Substitutions in a three-helix minibinder against an XRE-family transcriptional regulator from Termititenax aidoneus

The binder covered a largely helical surface near the C-terminal end of the target, where leucine, valine and phenylalanine side chains are bordered by arginine, lysine and glutamate. The target is a helix-turn-helix protein of the XRE family, a group of DNA-binding regulators. Poses and outcomes alike were computed, and none has been tested by experiment.

Target sequence: MHDIEQLKIHIGQRLKALRLKKGLTIEVLTGLLDIALPNYLYLEKGARGAPKLETLCKLADFYSVPLDYFFKDYTPENKPSARQTILEKKLLAEFRKLKPNKKTLTIQVVRGFQSLRKAS
Starting binder sequence: GEEEESEISEEAILELALATVRVVANPNPAAIARAVAEIRRIFPGNPRVAERLAEYVRERVERVDD

In silico complex, binder last:
Amino acid sequence: MHDIEQLKIHIGQRLKALRLKKGLTIEVLTGLLDIALPNYLYLEKGARGAPKLETLCKLADFYSVPLDYFFKDYTPENKPSARQTILEKKLLAEFRKLKPNKKTLTIQVVRGFQSLRKAS
Amino acid sequence: GEEEESEISEEAILELALATVRVVANPNPAAIARAVAEIRRIFPGNPRVAERLAEYVRERVERVDD
């Protein structure tokens, strides 16, 4: 499931980058697009409710970017790292080669690591 | 800083699991000693747990090895 709060921050960062690239203040931008200034401030901060699609369309048209520009290259913070993915693949590959009794032993040993995760 | 109550990263747990699978797959005294050393290095604050797991693996793997 996607983290909507991280996505809102990502969208806001892209909006700020586009505005600064054009050399615009928030006051000038919102005046040009007839967007309420406080609402736009929340968009750039990634705060409060989800952005209205109508507002994103206005901004995409103004900046001449496709609508998906605001969403591309988004990487959720909780996505497994490249190293974590490599380790998972190696673990499964080697686990599958074990005989059934050795698979059971491995599971028992790995379950013992749960006390280490709790730190107490 | 202030991490979750679980102090151990997912990567560290995956490394431990992989080391366990490798020892279980090819159990010899040198491989077991290396796995024990790896576990102690990853979890220096919990040496008793690493030793218990290593003894458990050593006893069980040696008995089931052809």
């Amino acid at each position: 499931m996607h983290d909507i709060e991280q996505l809102k921050i990502h969208i806001g960062q892209r909006l700020k980058a586009l505005r600064l690239k054009k050399g615009l203040t928030i006051e000038v931008l919102t005046g040009l697009l007839d967007i309420a200034l406080p609402n736009y401030l929340y968009l750039e901060k990634g705060a409060r409710g989800a952005p209205k699609l109508e507002t994103l369309c206005k901004l995409a048209d103004f900046y001449s970017v496709p609508l998906d520009y605001f969403f591309k290259d988004y990487t959720p913070e909780n996505k497994p790292s490249a190293r974590q993915t490599i380790l998972e693949k190696k673990l499964l590959a080697e686990f599958r080669k074990l005989k059934p009794n050795k698979k059971t032993l491995t599971i028992q040993v790995v379950r013992g690591f749960q006390s280490l995760r709790k730190a107490s | 800083g202030e991490e979750e109550e679980s102090e151990i990263s997912e990567e560290a747990i995956l490394e431990l699991a992989l080391a366990t699978v490798r020892v279980v797959a090819n159990p010899n005294p040198a491989a077991i000693a290396r796995a024990v050393a790896e576990i102690r290095r990853i979890f220096p604050g919990n040496p008793r747990v690493a030793e218990r797991l290593a003894e458990y693996v050593r006893e069980r793997v040696e008995r089931v090895d052809d």

In the starting model, two of the binder's three helices did most of the work. Helix 1 laid Leu14, Ala17 and Val21 along target residues Leu87, Leu91 and Phe95, with binder Glu15 paired to target Arg83 and binder Arg22 to target Glu94. Helix 3 placed Leu53, Tyr56 and Val61 near target Phe113, Val109 and Leu105. This design was the first current lead.

The first mutant carried two substitutions in helix 3, Leu53 to Met and Val64 to Leu. Leu53 had touched target Phe113, and Val64 had lain against target Lys102. The mutant scored above the current lead and replaced it, so both substitutions were carried forward. Met53 reached Leu116 as well as Phe113, while Leu64 lay against Leu105. Both new side chains are hydrophobic and probably suited these greasy neighbors, but the pair was not separated.

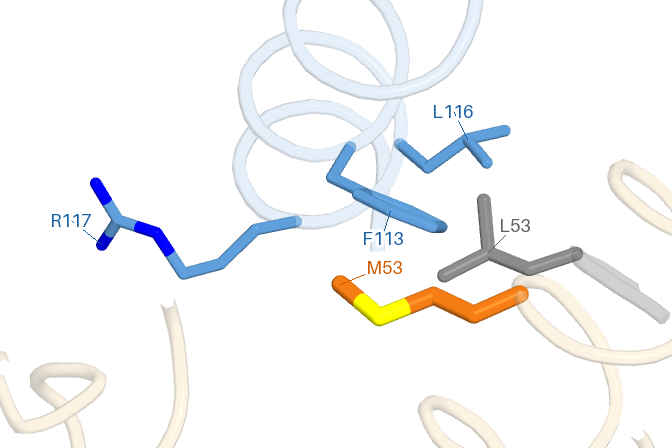
Leu53 to Met, with the old side chain in gray, the new one in orange and target residues Phe113, Leu116 and Arg117 in blue. These views use one predicted model apiece and draw its polar contacts as dashes; only those that persist from model to model count as bonds in the text.

The next mutant combined Leu18 to Phe and Ala25 to Met, both in helix 1. Leu18 had touched target Lys90 and Glu94, and the backbone of Ala25 had hydrogen-bonded to target Lys102. The modelled interface deteriorated, and the current lead stayed. Phe18 met Lys90 and Leu91 but left Glu94; Met25 touched Lys97 and Leu98 without the backbone hydrogen bond. The larger side chains may have bought hydrophobic contact at the expense of polar contact.

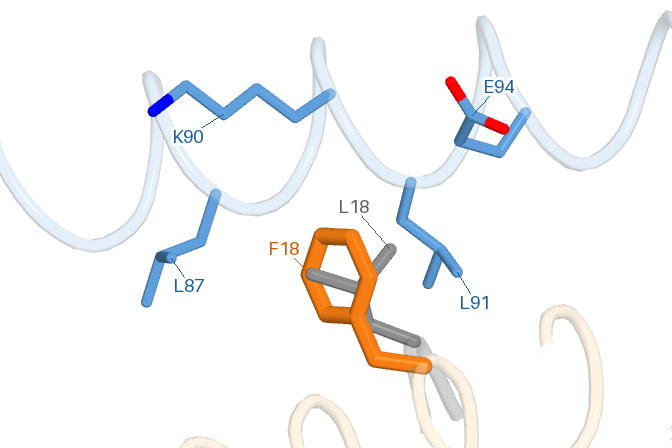
Leu18 to Phe, beside target residues Leu87, Lys90, Leu91 and Glu94.

Leu18 was next changed to Met, together with Arg60 to Thr in helix 3. Leu18 sat on target Lys90 and Glu94, while Arg60 hydrogen-bonded to target Gln108 and lay against Val109. This mutant scored below the current lead and was dropped. Met18 contacted Lys90 and Leu91. Thr60 touched Leu105 and Val109 but made no hydrogen bond to Gln108, and binder Val21 lost Phe95 and Thr106. The contacts did not show which substitution was responsible.

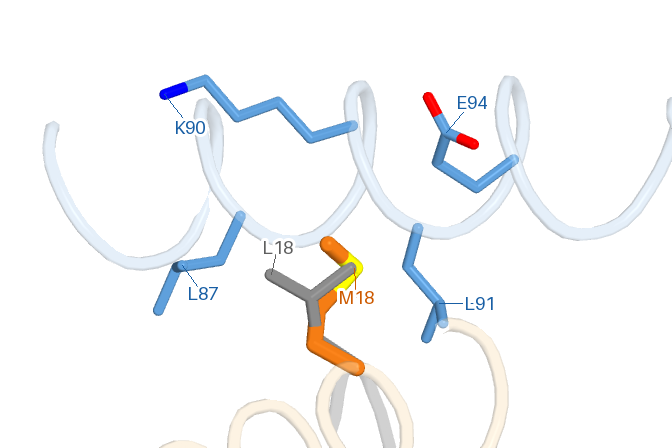
Leu18 to Met, beside target residues Leu87, Lys90, Leu91 and Glu94.

In the loop after helix 1, the substitution was Pro27 to Glu. Pro27 had made only slight contact with target Lys102. The mutant scored far below the current lead, which was retained, and the model no longer gave a pose that could be trusted. A negative charge near a lysine would be expected to help, so the contacts do not explain the fall.

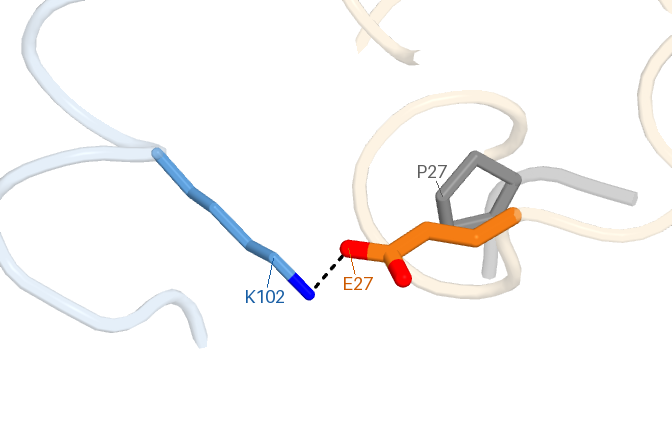
Pro27 to Glu, near target residue Lys102.

Two helix 1 substitutions followed, Glu11 to Gln and Leu14 to Met. Glu11 had formed a salt bridge with target Arg83 and a hydrogen bond to Ser81; Leu14 had covered Gln84, Leu87 and Glu88. The mutant scored level with the current lead and was not adopted. Gln11, which has no charge, was left with only marginal contact to Arg83 and Leu87, whereas Met14 kept all three of its neighbors. Retained packing at position 14 may have helped to cushion the lost salt bridge.

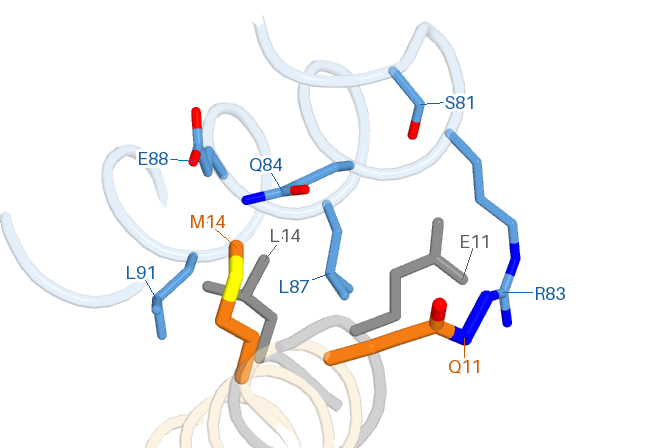
Leu14 to Met and Glu11 to Gln, beside target residues Ser81, Arg83, Gln84, Leu87, Glu88 and Leu91.

The following mutant joined Arg52 to Tyr and Arg60 to His, both in helix 3. Arg52 had hydrogen-bonded to the backbone of target Leu116 and touched Ser120, and Arg60 had engaged Gln108 and Val109. There was no real change in the score, and the current lead stayed. Tyr52 hydrogen-bonded to the backbone of Gln108 and spread over Val109, Gly112, Phe113 and Leu116; His60 moved to Leu105. Binder Tyr56 gave up Gly112 and Leu116, so the new aromatic contacts may simply have offset losses next door.

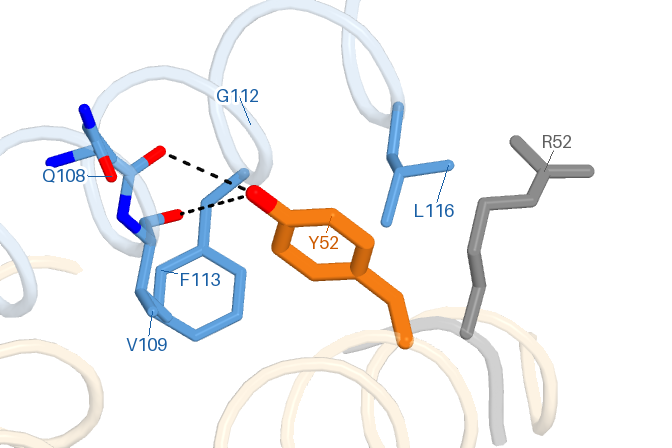
Arg52 to Tyr, beside target residues Gln108, Val109, Gly112, Phe113 and Leu116.

Next came Leu18 to Ile with Tyr56 to Met. Leu18 contacted target Lys90 and Glu94. Tyr56 covered Val109, Gly112, Phe113 and Leu116 and hydrogen-bonded to the backbone of Gln108. The modelled interface neither improved nor deteriorated appreciably, and neither substitution was kept. Ile18 touched Leu87, Lys90 and Leu91, but Met56 held only Gly112 and Phe113 and lacked the hydrogen bond. A gain at one site may have balanced a loss at the other.

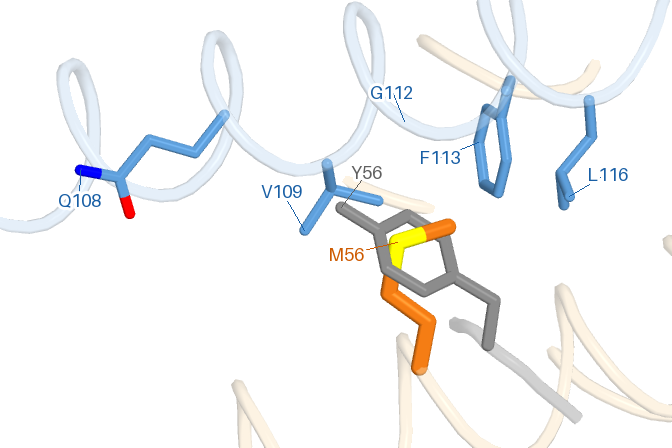
Tyr56 to Met, beside target residues Gln108, Val109, Gly112, Phe113 and Leu116.

Met53 to Asp was then tried alone, replacing a side chain that touched target Phe113 and Leu116 with a short, charged one. The mutant scored about level with the current lead, which remained in place. Asp53 made only faint contact with Leu116. Elsewhere, binder Ile39 met Phe113, Phe43 met Arg117 and Val57 met Val109, and these hydrophobic contacts may have compensated for the one removed.

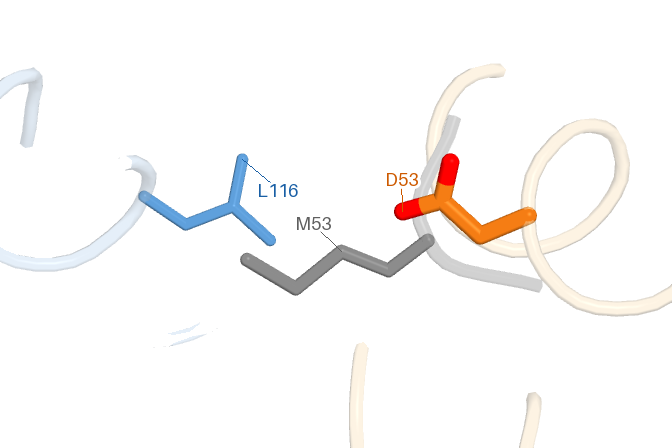
Met53 to Asp, near target residue Leu116.

Leu14 to Met was also made by itself. Leu14 rested on target Gln84, Leu87 and Glu88. The score was essentially unchanged, and the current lead was kept. Met14 touched the same three residues, which fits the similar size and hydrophobic character of the two side chains.

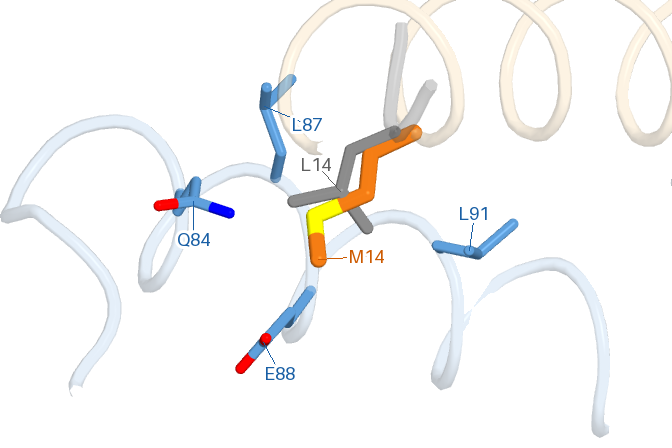
Leu14 to Met, beside target residues Gln84, Leu87, Glu88 and Leu91.

Another mutant paired Leu16 to Phe in helix 1 with Arg52 to Phe in helix 3. Leu16 touched target Phe113; Arg52 touched Leu116 and Ser120 and hydrogen-bonded to the backbone of Leu116. It scored on a par with the current lead and was set aside. Phe16 added Val109 to its contact with Phe113, while Phe52 kept Leu116 but could not replace the hydrogen bond. Added aromatic packing probably offset lost polar contact.

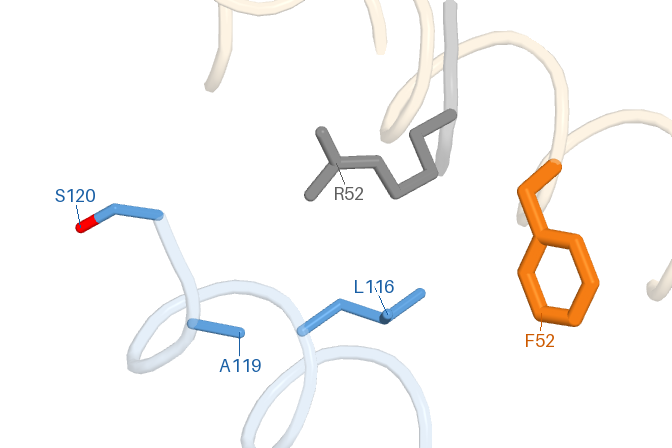
Arg52 to Phe, beside target residues Leu116, Ala119 and Ser120.

Leu14 to Phe and Leu16 to Ser were tested together in helix 1. Leu14 covered target Gln84, Leu87 and Glu88, and Leu16 covered Phe113. The mutant scored below the current lead and was rejected, with no dependable pose from which to read new contacts. The small, polar serine was probably a poor partner for Phe113, although the share due to Phe14 is unknown.

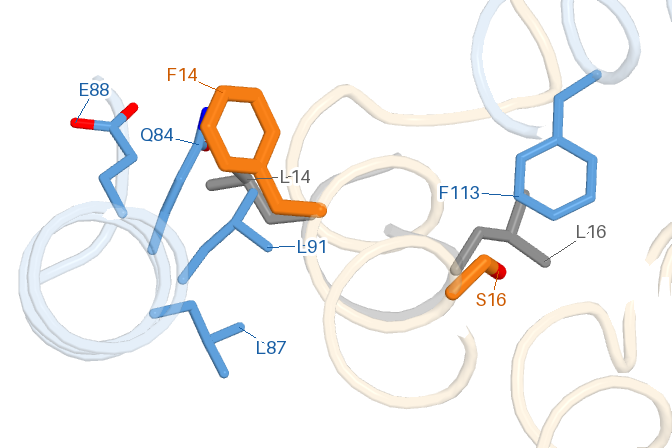
Leu14 to Phe and Leu16 to Ser, beside target residues Gln84, Leu87, Glu88, Leu91 and Phe113.

The single substitution Val21 to Leu came next in helix 1. Val21 was surrounded by target Leu91, Glu94, Phe95, Leu98 and Thr106. The modelled interface deteriorated, and valine was retained. Leu21 touched the same five residues, so the contacts do not account for the drop; the extra bulk may have fitted less well.

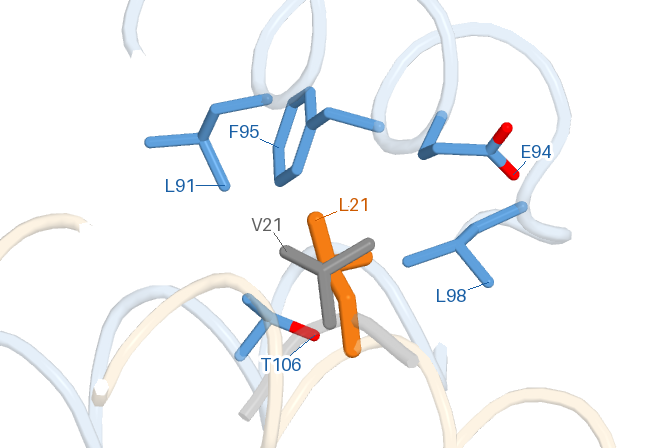
Val21 to Leu, beside target residues Leu91, Glu94, Phe95, Leu98 and Thr106.

Glu15 to Asp in helix 1 was combined with Leu64 to Val in helix 3. Glu15 had paired with target Arg83 and touched Leu87, while Leu64 had lain against Leu105. The mutant scored much the same as the current lead and did not replace it. Asp15 kept the salt bridge but lost Leu87, and Val64 still touched Leu105. Retaining the negative charge opposite Arg83 probably helped to hold the score.

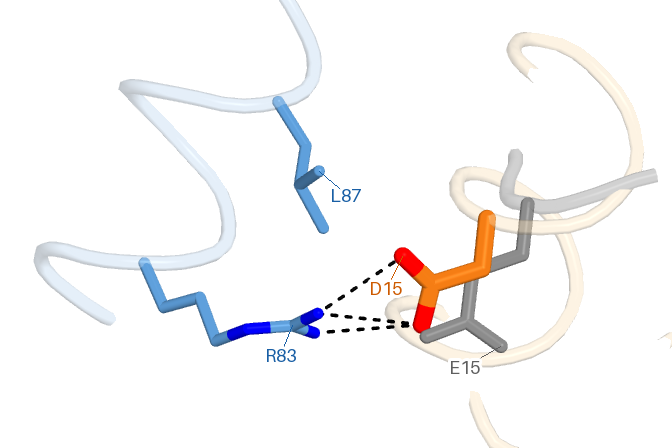
Glu15 to Asp, beside target residues Arg83 and Leu87.

Val57 to Leu was a single substitution in helix 3, at a side chain that touched target Phe113. The mutant scored above the current lead and took its place, carrying Leu57 forward. Leu57 still contacted Phe113; binder Ile39 also reached that residue, and Met53 reached Arg117. Binder Glu10 and Val21 each lost a contact. A larger hydrophobic side chain probably covered the phenylalanine better.

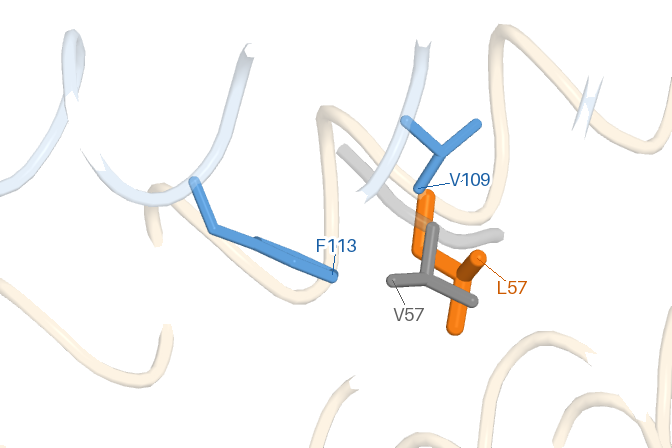
Val57 to Leu, beside target residues Val109 and Phe113.

On this new lead, Val21 to Phe was paired with Arg52 to Met. Val21 touched target Glu94, Phe95 and Leu98, whereas Arg52 only grazed Leu116, Ala119 and Ser120. The mutant scored far below the current lead and was discarded, and no reliable pose was returned. Phenylalanine may have been too large for the space around Val21, but the two substitutions were not tested apart.

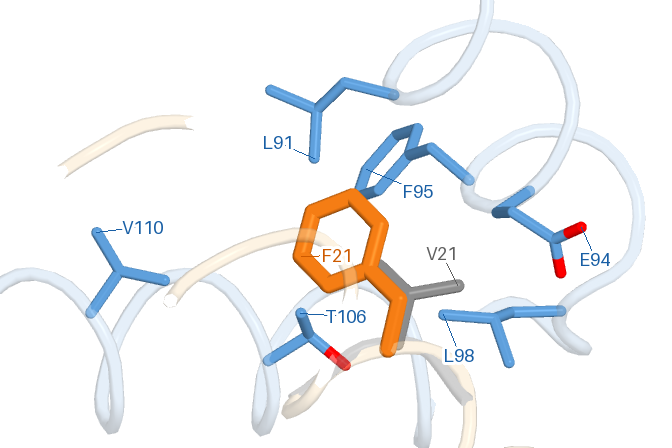
Val21 to Phe, beside target residues Leu91, Glu94, Phe95, Leu98, Thr106 and Val110.

Leu16 to Met was examined alone, at the helix 1 position facing target Phe113. It scored below the current lead, and leucine stayed. Met16 still touched Phe113, so the listed contacts offer no explanation.

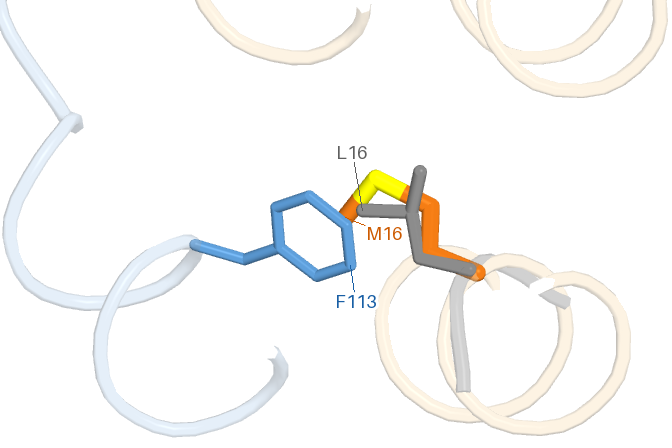
Leu16 to Met, beside target residue Phe113.

Two neighboring substitutions, Glu15 to Trp and Leu16 to Trp, were then combined. Glu15 held a salt bridge with target Arg83 and touched Leu87; Leu16 touched Phe113. The modelled interface deteriorated sharply, and the current lead was retained. Trp15 kept Leu87 but lost the salt bridge, while Trp16 spread over Val109, Val110 and Phe113. The loss of charge opposite Arg83 probably contributed, as may the bulk of two indoles.

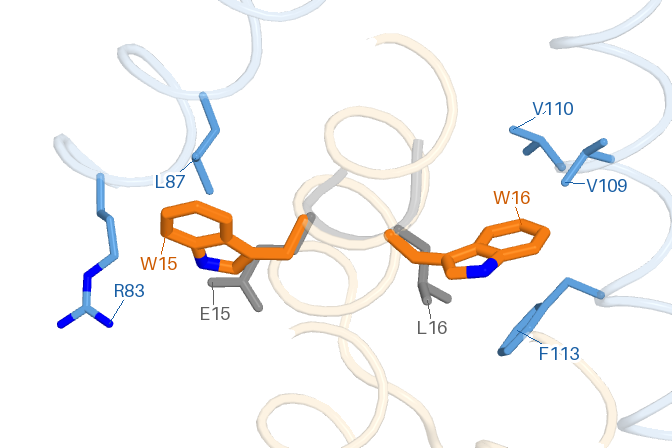
Leu16 to Trp and Glu15 to Trp, beside target residues Arg83, Leu87, Val109, Val110 and Phe113.

Thr20 to Met in helix 1 was joined with Arg52 to Ile in helix 3. Thr20 touched target Thr106 and Val109, and Arg52 made marginal contact with Leu116, Ala119 and Ser120. This mutant scored far below the current lead and was not kept. Met20 reached Val109, Val110 and Phe113, and Ile52 touched Leu116, yet binder Arg22 lost its salt bridge with Glu94. That lost charge pair may be part of the reason, though neither substitution can be singled out.

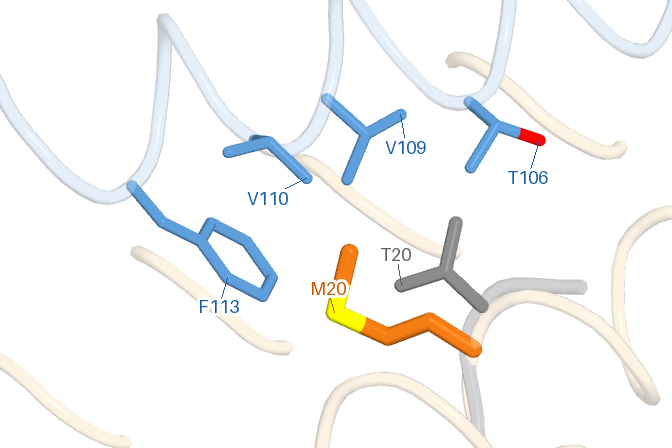
Thr20 to Met, beside target residues Thr106, Val109, Val110 and Phe113.

Leu18 to Ile was next paired with Tyr56 to Phe. Leu18 now touched only target Lys90, while Tyr56 covered Val109, Gly112, Phe113 and Leu116 and hydrogen-bonded to the backbone of Gln108. The mutant scored above the current lead and replaced it, with both substitutions carried forward. Ile18 contacted Leu87, Lys90 and Leu91. Phe56 kept all four packing partners without the hydrogen bond, suggesting that its aromatic ring mattered more than the hydroxyl. The contribution of each substitution remains unresolved.

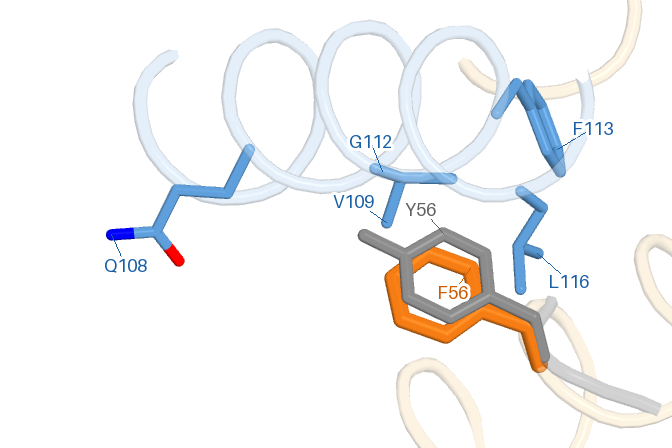
Tyr56 to Phe, beside target residues Gln108, Val109, Gly112, Phe113 and Leu116.

That mutant was the overall best. It differed from the starting design by Leu18 to Ile, Leu53 to Met, Tyr56 to Phe, Val57 to Leu and Val64 to Leu, and it scored far above it, with a confidently modelled interface.

Final binder sequence: GEEEESEISEEAILELAIATVRVVANPNPAAIARAVAEIRRIFPGNPRVAERMAEFLRERVERLDD

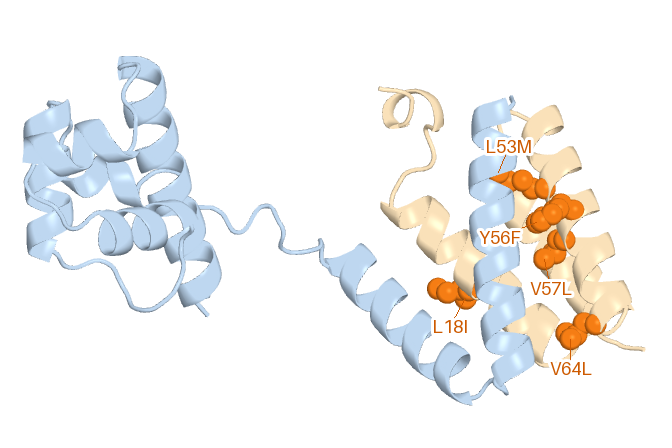
The whole final complex, with the target in pale blue, the binder in pale orange and the side chains that differ from the start as orange spheres.

Taken together, the predictions favored a binder that presents hydrophobic side chains to the target's Leu87, Leu91, Val109 and Phe113 and places charges at the rim. The clearest single gain was leucine at position 57, against Phe113. Phenylalanine at 56 and isoleucine at 18 were favored as a pair; methionine at 56, also paired with Ile18, brought no gain on an earlier lead.

In helix 1, position 21 called for valine: leucine scored lower alone, and phenylalanine did so in a pair. Position 16 favored leucine over methionine, tolerated phenylalanine in one pair, and fared poorly in the pairs containing serine or tryptophan. Position 14 accepted leucine or methionine. An acidic residue at 15 suited Arg83, with aspartate tolerated alongside another change. Proline at 27 was strongly preferred to glutamate, for reasons the contacts do not show.

Other sites were more forgiving or less certain. Position 53 tolerated even aspartate, so its methionine cannot be called essential, and position 64 accepted valine or leucine in the combinations tried. Position 52 took tyrosine or phenylalanine in pairs without a change in score; its methionine and isoleucine variants fell far, but alongside substitutions at 21 and 20. The predictions therefore advised against crowding Val21, removing the charge opposite Arg83, or assuming that more hydrophobic contact always means a better modelled interface.